# Substitutions in an antibody Fv against sulfurtransferase complex subunit TusB

The target, bacterial TusB: MAMLHIVNKSPFERVAFESCLNHASAGDSILMIEDAAVGAVKNTRFSESIEAALKDKSVYVLSGDLAARGLSEDRIITGVTAVDYAGFVDLTVDNDTTQSWL

The starting Fv, numbered sequentially along each chain: VH: QVQLVQSGAEVKKPGSSVKVSCKASGGNLRFSRISWVRQAPGQGLEWMGGILFLFGAANYAQKFQGRVTITADESTSTAYMELSSLRSEDTAVYYCARHLQQESGDTIETTNALAIWGQGTTVTVSS VL: QSALTQPASVSASPGQSITISCTGTSSDVRNLKFVSWYQQHPGKAPKLLIFDVSKRASGVSHRFSGSKSGNTASLTISGLQAEDEADYYCASRGKKGSIVFGTGTKVTVL

The two are predicted to dock like this:
Amino acid sequence: MAMLHIVNKSPFERVAFESCLNHASAGDSILMIEDAAVGAVKNTRFSESIEAALKDKSVYVLSGDLAARGLSEDRIITGVTAVDYAGFVDLTVDNDTTQSWL
Amino acid sequence: QVQLVQSGAEVKKPGSSVKVSCKASGGNLRFSRISWVRQAPGQGLEWMGGILFLFGAANYAQKFQGRVTITADESTSTAYMELSSLRSEDTAVYYCARHLQQESGDTIETTNALAIWGQGTTVTVSS
Amino acid sequence: QSALTQPASVSASPGQSITISCTGTSSDVRNLKFVSWYQQHPGKAPKLLIFDVSKRASGVSHRFSGSKSGNTASLTISGLQAEDEADYYCASRGKKGSIVFGTGTKVTVL
């Protein structure tokens, strides 16, 4: 029923992040990992797009990837959920299909 | 050209463990999912668990929870399935199978279908 | 959760069509999501025939088709050939990313 979208490239360097936001359907989940984690931070040019997605989608960021980049969780956009490894595993098995954005 | 090559047949005693390897070649490995499926002699297919190479995210059938460990090593393109506390009922052919990936430009969609199968590894548990 | 139920065997003569059913219970509606079908010749690994209910895998003959109605998925083999003699399994998605296989059907070409 629902799809998990995984994005691993920075929105400041690649269009995949924006394409994912435009492609995802209501009820889908979006997970930012690796360099994409920097897109979860407040007050960027992508904040409005993520805030719009949050209206009908679930948006996640891997907490380990935030920490690896020196970003505290209090700096992420309100409504975006930081997940640990267990939460990552749950996302990968709780969704019907996975689409990975390169 | 996507292939899965499994380790060779094993003969084991009850109470021991077996670890079967499954080396993947071709395709996009990082977002690949591998399942392990076994088949006892004359019996049907039974899913044991699977793993996504990305961060080694594994999940297990409830029947095998606590006895099976599935791991992946992205650097060697190899998945492993280890089954402990072996019993005669664990005698079977063990398959690894790669989930179908559909590439479309900048994206890869991974589904539940098992598109590429290893050749199978026979594990015989006897005294 | 029960296995997906298939007939134990089906037989027909060359050139005929057969249909193999794969039935879940009401609790198995989610198990019929993304139904796939596999062919297995003796001593060999399974081969994917059909995924997502009705899509043929690459290189699979158009003689194989899949469908679903309610809690029953079906594999149809038209123009039956001797090489189609094999075991056939359906599969669907189960809970927590699991895969639930059907009980298997032996197809005999008379």
């Amino acid at each position: 029923m629902a799809m998990l979208h995984i994005v691993n490239k920075s929105p400041f360097e690649r269009v995949a992040f924006e394409s994912c936001l435009n492609h995802a359907s209501a009820g889908d989940s979006i997970l930012m990992i690796e360099d994409a984690a920097v897109g979860a931070v407040k007050n960027t040019r992508f904040s409005e797009s993520i805030e719009a997605a949050l209206k009908d989608k679930s948006v996640y960021v891997l907490s380990g990837d935030l920490a690896a980049r020196g970003l505290s969780e209090d700096r992420i956009i309100t409504g975006v959920t930081a997940v640990d490894y267990a939460g990552f595993v749950d996302l990968t098995v709780d969704n019907d299909t996975t689409q990975s954005w390169l | 050209q996507v292939q899965l090559v499994q380790s060779g047949a094993e003969v084991k005693k009850p109470g021991s463990s077996v670890k079967v390897s499954c080396k993947a070649s071709g395709g996009n490995l990082r977002f690949s999912r591998i399942s392990w499926v076994r088949q006892a002699p004359g019996q049907g297919l039974e899913w044991m668990g699977g793993i996504l190479f990305l961060f080694g995210a594994a999940n297990y059938a409830q029947k095998f929870q606590g006895r099976v460990t599935i791991t992946a090593d992205e650097s060697t393109s190899t998945a492993y399935m280890e089954l402990s506390s072996l019993r005669s009922e664990d005698t079977a052919v063990y398959y690894c199978a790669r989930h179908l990936q559909q590439e479309s430009g900048d994206t890869i969609e991974t589904t539940n279908a098992l598109a590429i199968w290893g050749q199978g590894t026979t594990v015989t548990v006897s005294s | 959760q029960s296995a997906l139920t298939q007939p134990a065997s089906v037989s027909a003569s060359p050139g005929q069509s057969i249909t193999i059913s794969c039935t879940g219970t009401s609790s198995d509606v989610r198990n019929l999501k993304f139904v796939s079908w596999y062919q297995q010749h003796p001593g060999k690994a399974p081969k994917l025939l059909i995924f997502d209910v009705s899509k043929r895998a690459s290189g699979v003959s158009h003689r194989f088709s899949g469908s679903k109605s309610g809690n029953t998925a079906s594999l149809t083999i038209s123009g039956l050939q001797a090489e189609d003699e094999a075991d056939y399994y359906c599969a669907s998605r189960g809970k927590k990313g699991s895969i639930v296989f059907g009980t298997g059907t032996k197809v005999t070409v008379l």

All structures and binding effects reported here are computed, not measured.

## Heavy-chain L54N

If heavy-chain L54N were made, binding to TusB would probably be severely compromised. The leucine, in CDR-H2, rests against target I6, I33 and F88, whereas asparagine finds no stable partner. Heavy-chain F55 also loses target L62, and light-chain K96 its salt bridge to target D94. A polar amide appears poorly suited to this hydrophobic patch, and the starting design remains the incumbent.

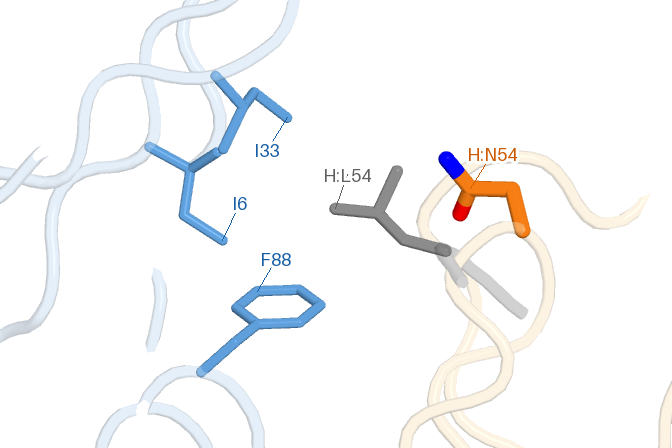
Heavy-chain L54N near target I6, I33 and F88, with the old side chain in gray, the new one in orange and target residues in blue. In every panel, a dashed line is a polar contact in that particular model; the text goes by what most predictions agree on, which may be fewer bonds.

## Heavy-chain T107I/T110I

Against the target, heavy-chain T107I/T110I makes for a much worse predicted binder. In the incumbent's CDR-H3, T107 hydrogen-bonds to target Q99 and lies against Q99 and W101, while T110 pairs backbone to backbone with target T98. The variant cannot be placed reliably on the target, so its contacts offer no explanation and neither substitution can be singled out. Both are dropped.

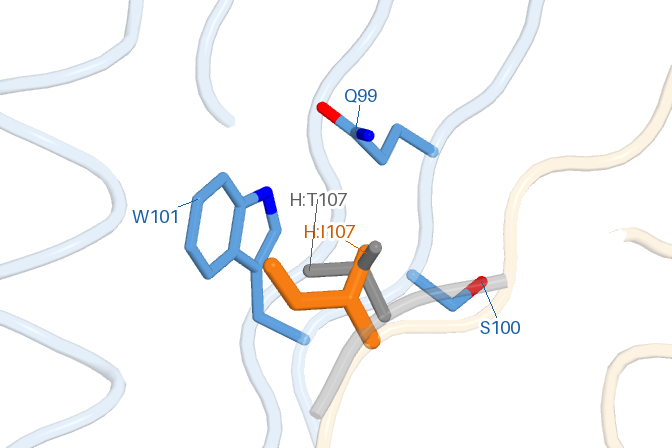
Heavy-chain T107I beside target Q99, S100 and W101.

## Heavy-chain F55Y

Once heavy-chain F55Y is introduced, the Fv is predicted to bind more tightly. This CDR-H2 ring keeps its packing against target I33, L62 and F88 and its backbone hydrogen bond to target Y85, although it no longer packs against Y85. The gain probably comes from the added hydroxyl, which hydrogen-bonds to target D65 while the ring stays on the hydrophobic patch. The variant becomes the incumbent.

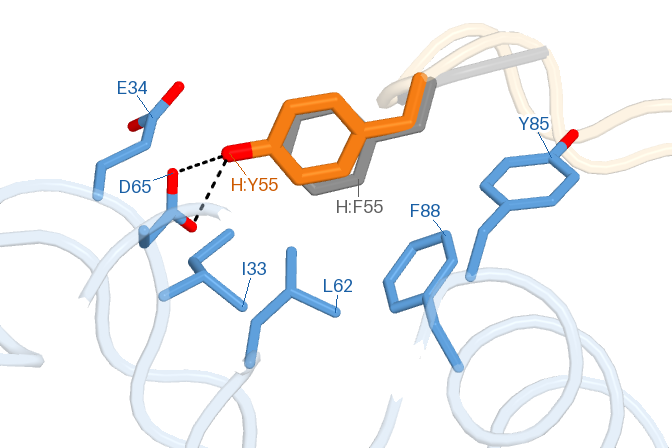
Heavy-chain F55Y among target I33, L62, D65, Y85 and F88.

## Heavy-chain E109T/T110V

With heavy-chain E109T/T110V, binding would probably improve. In CDR-H3, E109 only grazes the target, whereas T109 hydrogen-bonds to target Q99, and V110 preserves the backbone pairing with target T98. Heavy-chain T107 gives up its own bond to Q99, and light-chain F34 loses target T97. Threonine and valine both favor extended backbones and may suit pairing with this target strand, but their contributions cannot be separated. Both are carried forward.

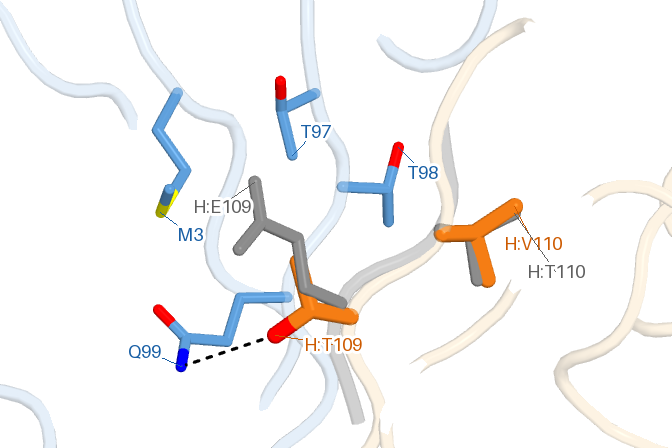
Heavy-chain E109T/T110V alongside target M3, T97, T98 and Q99.

## Light-chain R30E

Against TusB, light-chain R30E leaves predicted binding essentially unchanged. Neither arginine nor glutamate at this CDR-L1 position makes a lasting contact with the target, which probably explains why even a charge reversal is tolerated. The incumbent stands.

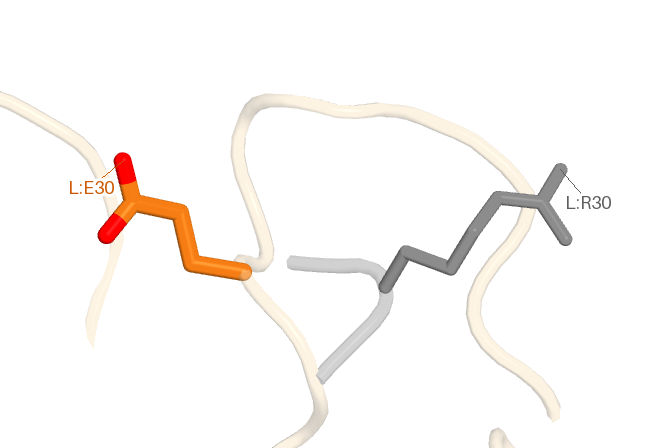
Light-chain R30E, with the old binder superimposed on the new pose and no target residue near enough to draw.

## Heavy-chain T109R with light-chain R30I

Once heavy-chain T109R and light-chain R30I are introduced, modelled binding is neither tighter nor weaker. In CDR-H3, R109 trades the threonine's hydrogen bond to target Q99 for packing against target M3 and Q99, plausibly an even exchange. Light-chain I30 stays clear of the target, and light-chain F34 regains target T97. Neither substitution is kept.

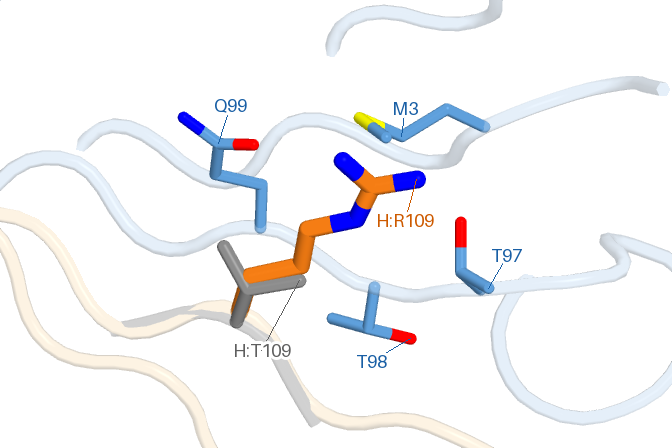
Heavy-chain T109R near target M3, T97, T98 and Q99.

## Heavy-chain D106M with light-chain R93H

If heavy-chain D106M and light-chain R93H were made, binding would probably be little affected. M106, in CDR-H3, retains the backbone bond to target L102 and adds packing against target A16. H93, in CDR-L3, still lies against target D96, but a hydrogen bond replaces the arginine's salt bridge, and the bonds to the backbone of target V93 and N95 disappear. Light-chain K33 also loses its salt bridge to D96. Gains and losses may cancel, and the incumbent is retained.

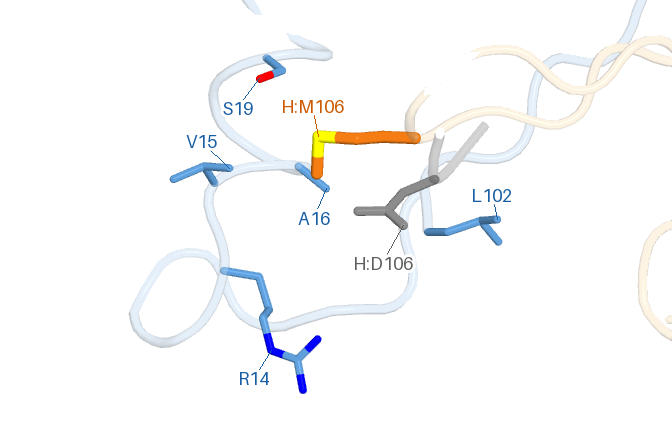
Heavy-chain D106M near target R14, V15, A16, S19 and L102.

## Heavy-chain T107L

Heavy-chain T107L makes for a binder of about the same predicted strength. The incumbent's threonine lies against target Q99, and leucine extends this contact to target W101, while light-chain K33 loses its salt bridge to target D96. This CDR-H3 position appears to accept a larger nonpolar side chain without net benefit, and T107 stays.

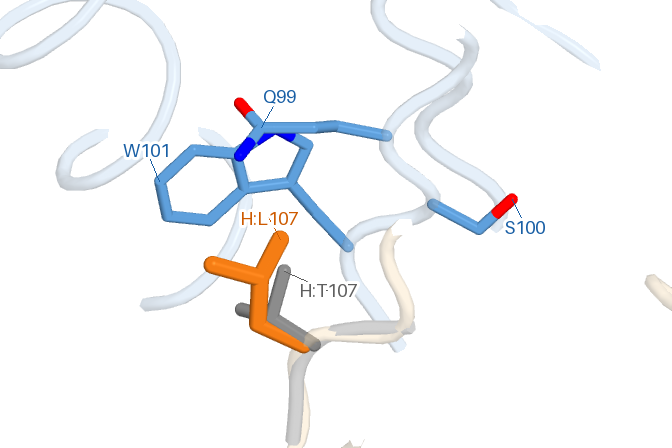
Heavy-chain T107L beside target Q99, S100 and W101.

## Heavy-chain F31I/T109S

Once heavy-chain F31I/T109S is introduced, the Fv becomes a far weaker predicted binder. F31, in CDR-H1, covers target S100 and L102, but isoleucine reaches only S100, and S109 lacks the threonine's bond to target Q99. Heavy-chain D106 and I108 lose their backbone bond and packing, respectively, with L102. Heavy-chain T107 recovers its bond to Q99 and heavy-chain A57 gains target V89, evidently without compensating. A loosened grip on the target's C-terminus is a plausible cause, though neither substitution is isolated. The pair is discarded.

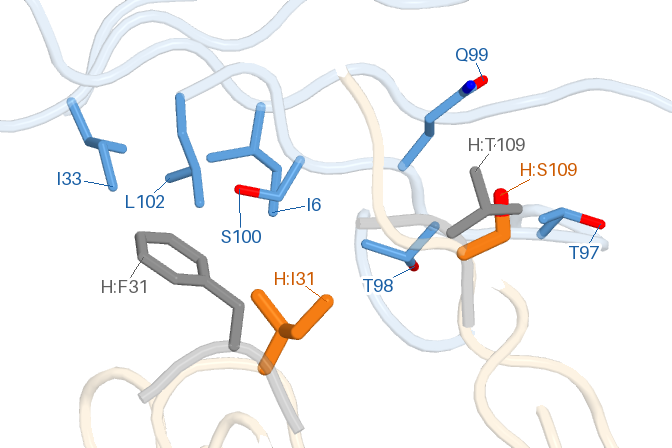
Heavy-chain F31I/T109S with target I6, I33 and T97 through S100, and L102.

## Light-chain L32F/K33N

With light-chain L32F/K33N, binding would probably stay about the same. Position 32 in CDR-L1 makes no persistent target contact as either residue. N33 gives up the lysine's salt bridge to target D96, and the bridge from light-chain K96 to target D94 also goes. These ion pairs seem to contribute little, perhaps because water competes for the charges. The incumbent is unchanged.

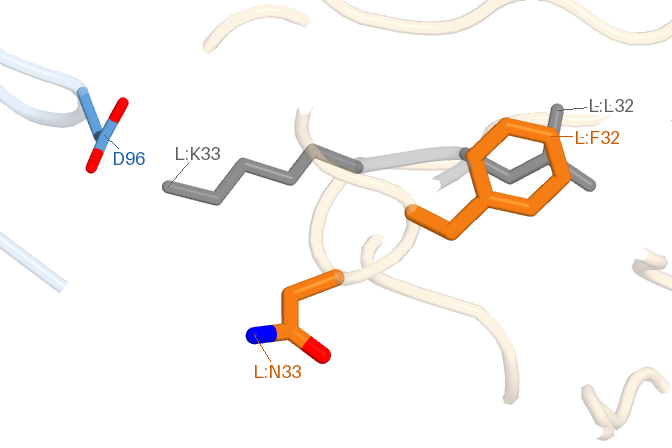
Light-chain L32F/K33N near target D96.

## Heavy-chain Y55D

Against the target, heavy-chain Y55D makes for a much poorer binder in the model. Aspartate keeps the backbone bond to target Y85 and contact with F88, and adds a hydrogen bond to T92, but loses target I33, L62 and D65. Heavy-chain A57 shifts from target F88 to V89. The likely cost is that a short, charged side chain leaves hydrophobic surface uncovered. Y55 is retained.

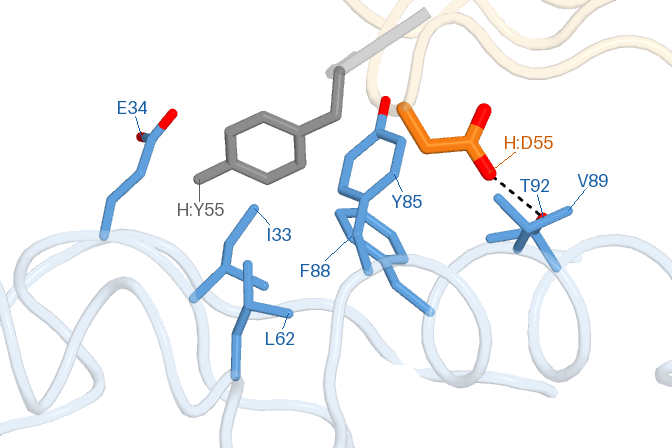
Heavy-chain Y55D among target I33, L62, Y85, F88 and T92.

## Heavy-chain L52R

Once heavy-chain L52R is introduced, predicted binding weakens. Like leucine, the arginine in CDR-H2 lies against target T92, and it adds hydrogen bonds to the T92 backbone and target T98. However, heavy-chain R33 loses its own bond to T92, light-chain K33 its salt bridge to target D96, and light-chain R93 its bond to target N95. The long, charged side chain seems to displace existing interactions, and it is not adopted.

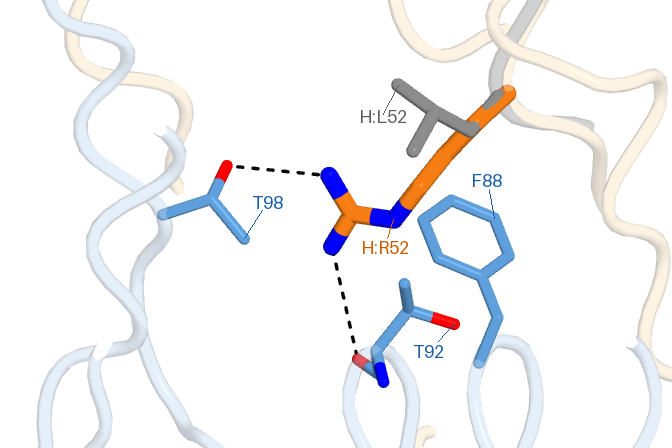
Heavy-chain L52R near target F88, T92 and T98.

## Heavy-chain N112S with light-chain K33A

If heavy-chain N112S and light-chain K33A were made, binding would probably be unaffected. Neither asparagine nor serine at this CDR-H3 position engages the target consistently. Alanine removes the salt bridge from light-chain K33 to target D96, again suggesting that this bridge is dispensable. The incumbent stands.

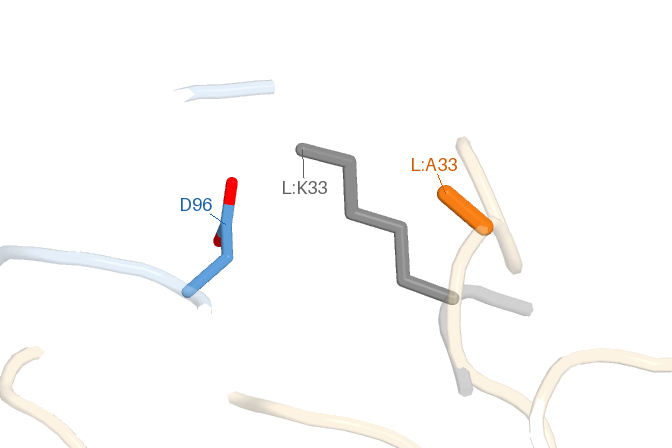
Light-chain K33A near target D96.

## Heavy-chain T109R

On its own, heavy-chain T109R makes for an essentially unchanged predicted binder. Arginine again replaces the hydrogen bond to target Q99 with packing against target M3 and Q99. Heavy-chain N112 gains a bond to the backbone of target D96, and light-chain F34 contacts target T97, with no net benefit. The position appears able to engage Q99 in either way, and T109 stays.

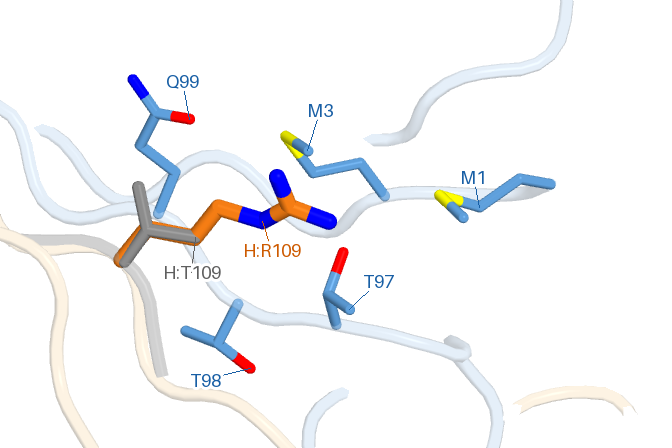
Heavy-chain T109R alongside target M1, M3, T97, T98 and Q99.

## Heavy-chain Y55H with light-chain R93Q

Once heavy-chain Y55H and light-chain R93Q are introduced, the Fv is expected to bind more weakly. H55 retains only target F88, losing the packing against I33 and L62 and the bonds to D65 and Y85. Q93 touches and hydrogen-bonds to target D96 but lacks the arginine's salt bridge and its bonds to target V93 and N95. The smaller, more polar ring probably fills the hydrophobic patch less well, although either substitution could be responsible. Neither is kept.

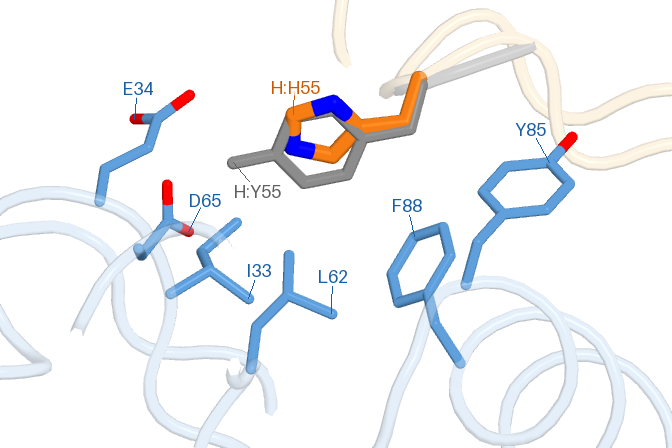
Heavy-chain Y55H among target I33, L62, D65, Y85 and F88.

## Heavy-chain F31A

With heavy-chain F31A, binding would probably be greatly impaired. Alanine only brushes target S100 and no longer reaches L102, and heavy-chain I108 also loses its packing against L102. The same loss of L102 packing accompanies F31I/T109S, suggesting that the phenylalanine ring both covers the target's terminal leucine and helps hold it against CDR-H3. F31 remains.

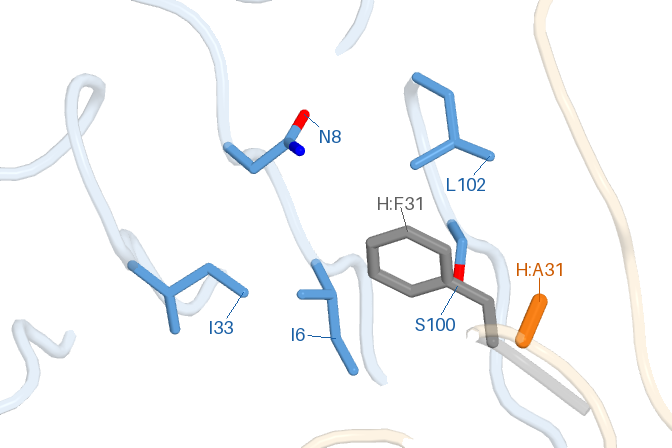
Heavy-chain F31A near target I6, N8, I33, S100 and L102.

## Heavy-chain T111G

Against TusB, heavy-chain T111G makes for a better predicted binder. The threonine has no stable target contact, and glycine only skims target T97. Nearby, heavy-chain N112 gains a hydrogen bond to the backbone of target D96, and light-chain F34 settles against T97. Glycine may let CDR-H3 fit more closely, but T109R produces the same contacts without a gain, so they are not a full explanation. The variant becomes the incumbent.

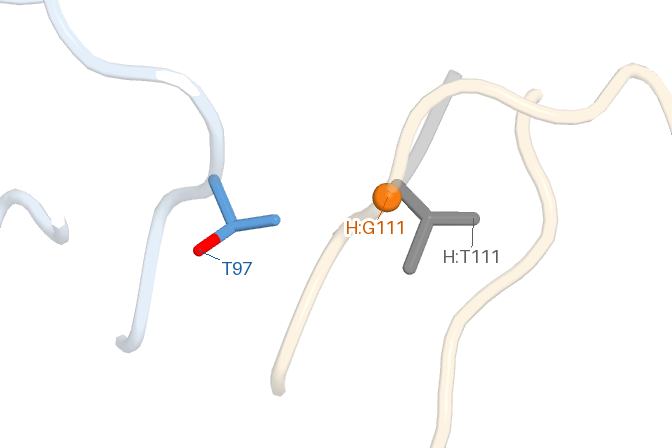
Heavy-chain T111G next to target T97.

## Light-chain R93Y

Once light-chain R93Y is introduced, modelled binding becomes weaker. Tyrosine lies against target D96 and bonds to its backbone, but forfeits the salt bridge and the bonds to target V93 and N95. Heavy-chain N112 also loses D96, and light-chain F34 loses target T97. Because histidine is tolerated here alongside heavy-chain D106M, the cost may reflect the bulkier ring disturbing its neighbors as well as the lost charge. R93 is retained.

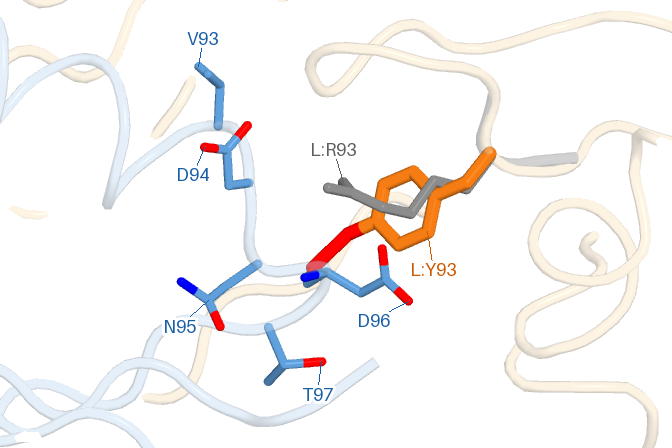
Light-chain R93Y beside target V93, D94, N95, D96 and T97.

## The final design

The best design carries heavy-chain F55Y/E109T/T110V/T111G and the original light chain. It is predicted to bind far better than the starting Fv, with a confidently modelled interface.

Its sequence: VH: QVQLVQSGAEVKKPGSSVKVSCKASGGNLRFSRISWVRQAPGQGLEWMGGILFLYGAANYAQKFQGRVTITADESTSTAYMELSSLRSEDTAVYYCARHLQQESGDTITVGNALAIWGQGTTVTVSS VL: QSALTQPASVSASPGQSITISCTGTSSDVRNLKFVSWYQQHPGKAPKLLIFDVSKRASGVSHRFSGSKSGNTASLTISGLQAEDEADYYCASRGKKGSIVFGTGTKVTVL

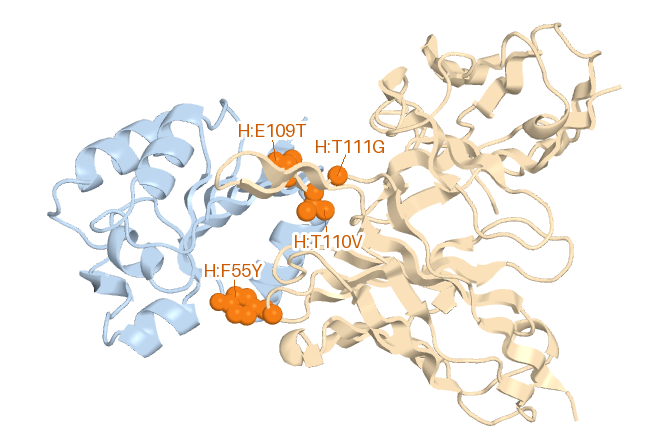
The final complex, with the target in pale blue, the binder in pale orange and side chains that differ from the start as orange spheres.

## What the predictions favor against TusB

The predictions favor hydrophobic coverage at two sites. On the patch formed by target I6, I33, L62 and F88, they favor leucine at heavy-chain 54 and a large aromatic ring at heavy-chain 55, preferably tyrosine, which also reaches target D65. At target S100 and L102, they favor phenylalanine at heavy-chain 31, supported by heavy-chain I108.

CDR-H3 pairs with the backbone of target T98, S100 and L102. Here the favored heavy-chain residues are T109 and V110 together, followed by a flexible G111. On the light chain, R93 suits the acidic side chain of target D96 and the backbone just before it, whereas positions 30, 32 and 33 tolerate the changes tried.

The predictions argue against small polar or charged residues on the hydrophobic patch, a smaller side chain at heavy-chain 31, arginine at heavy-chain 52, tyrosine at light-chain 93, and paired isoleucines at heavy-chain 107 and 110.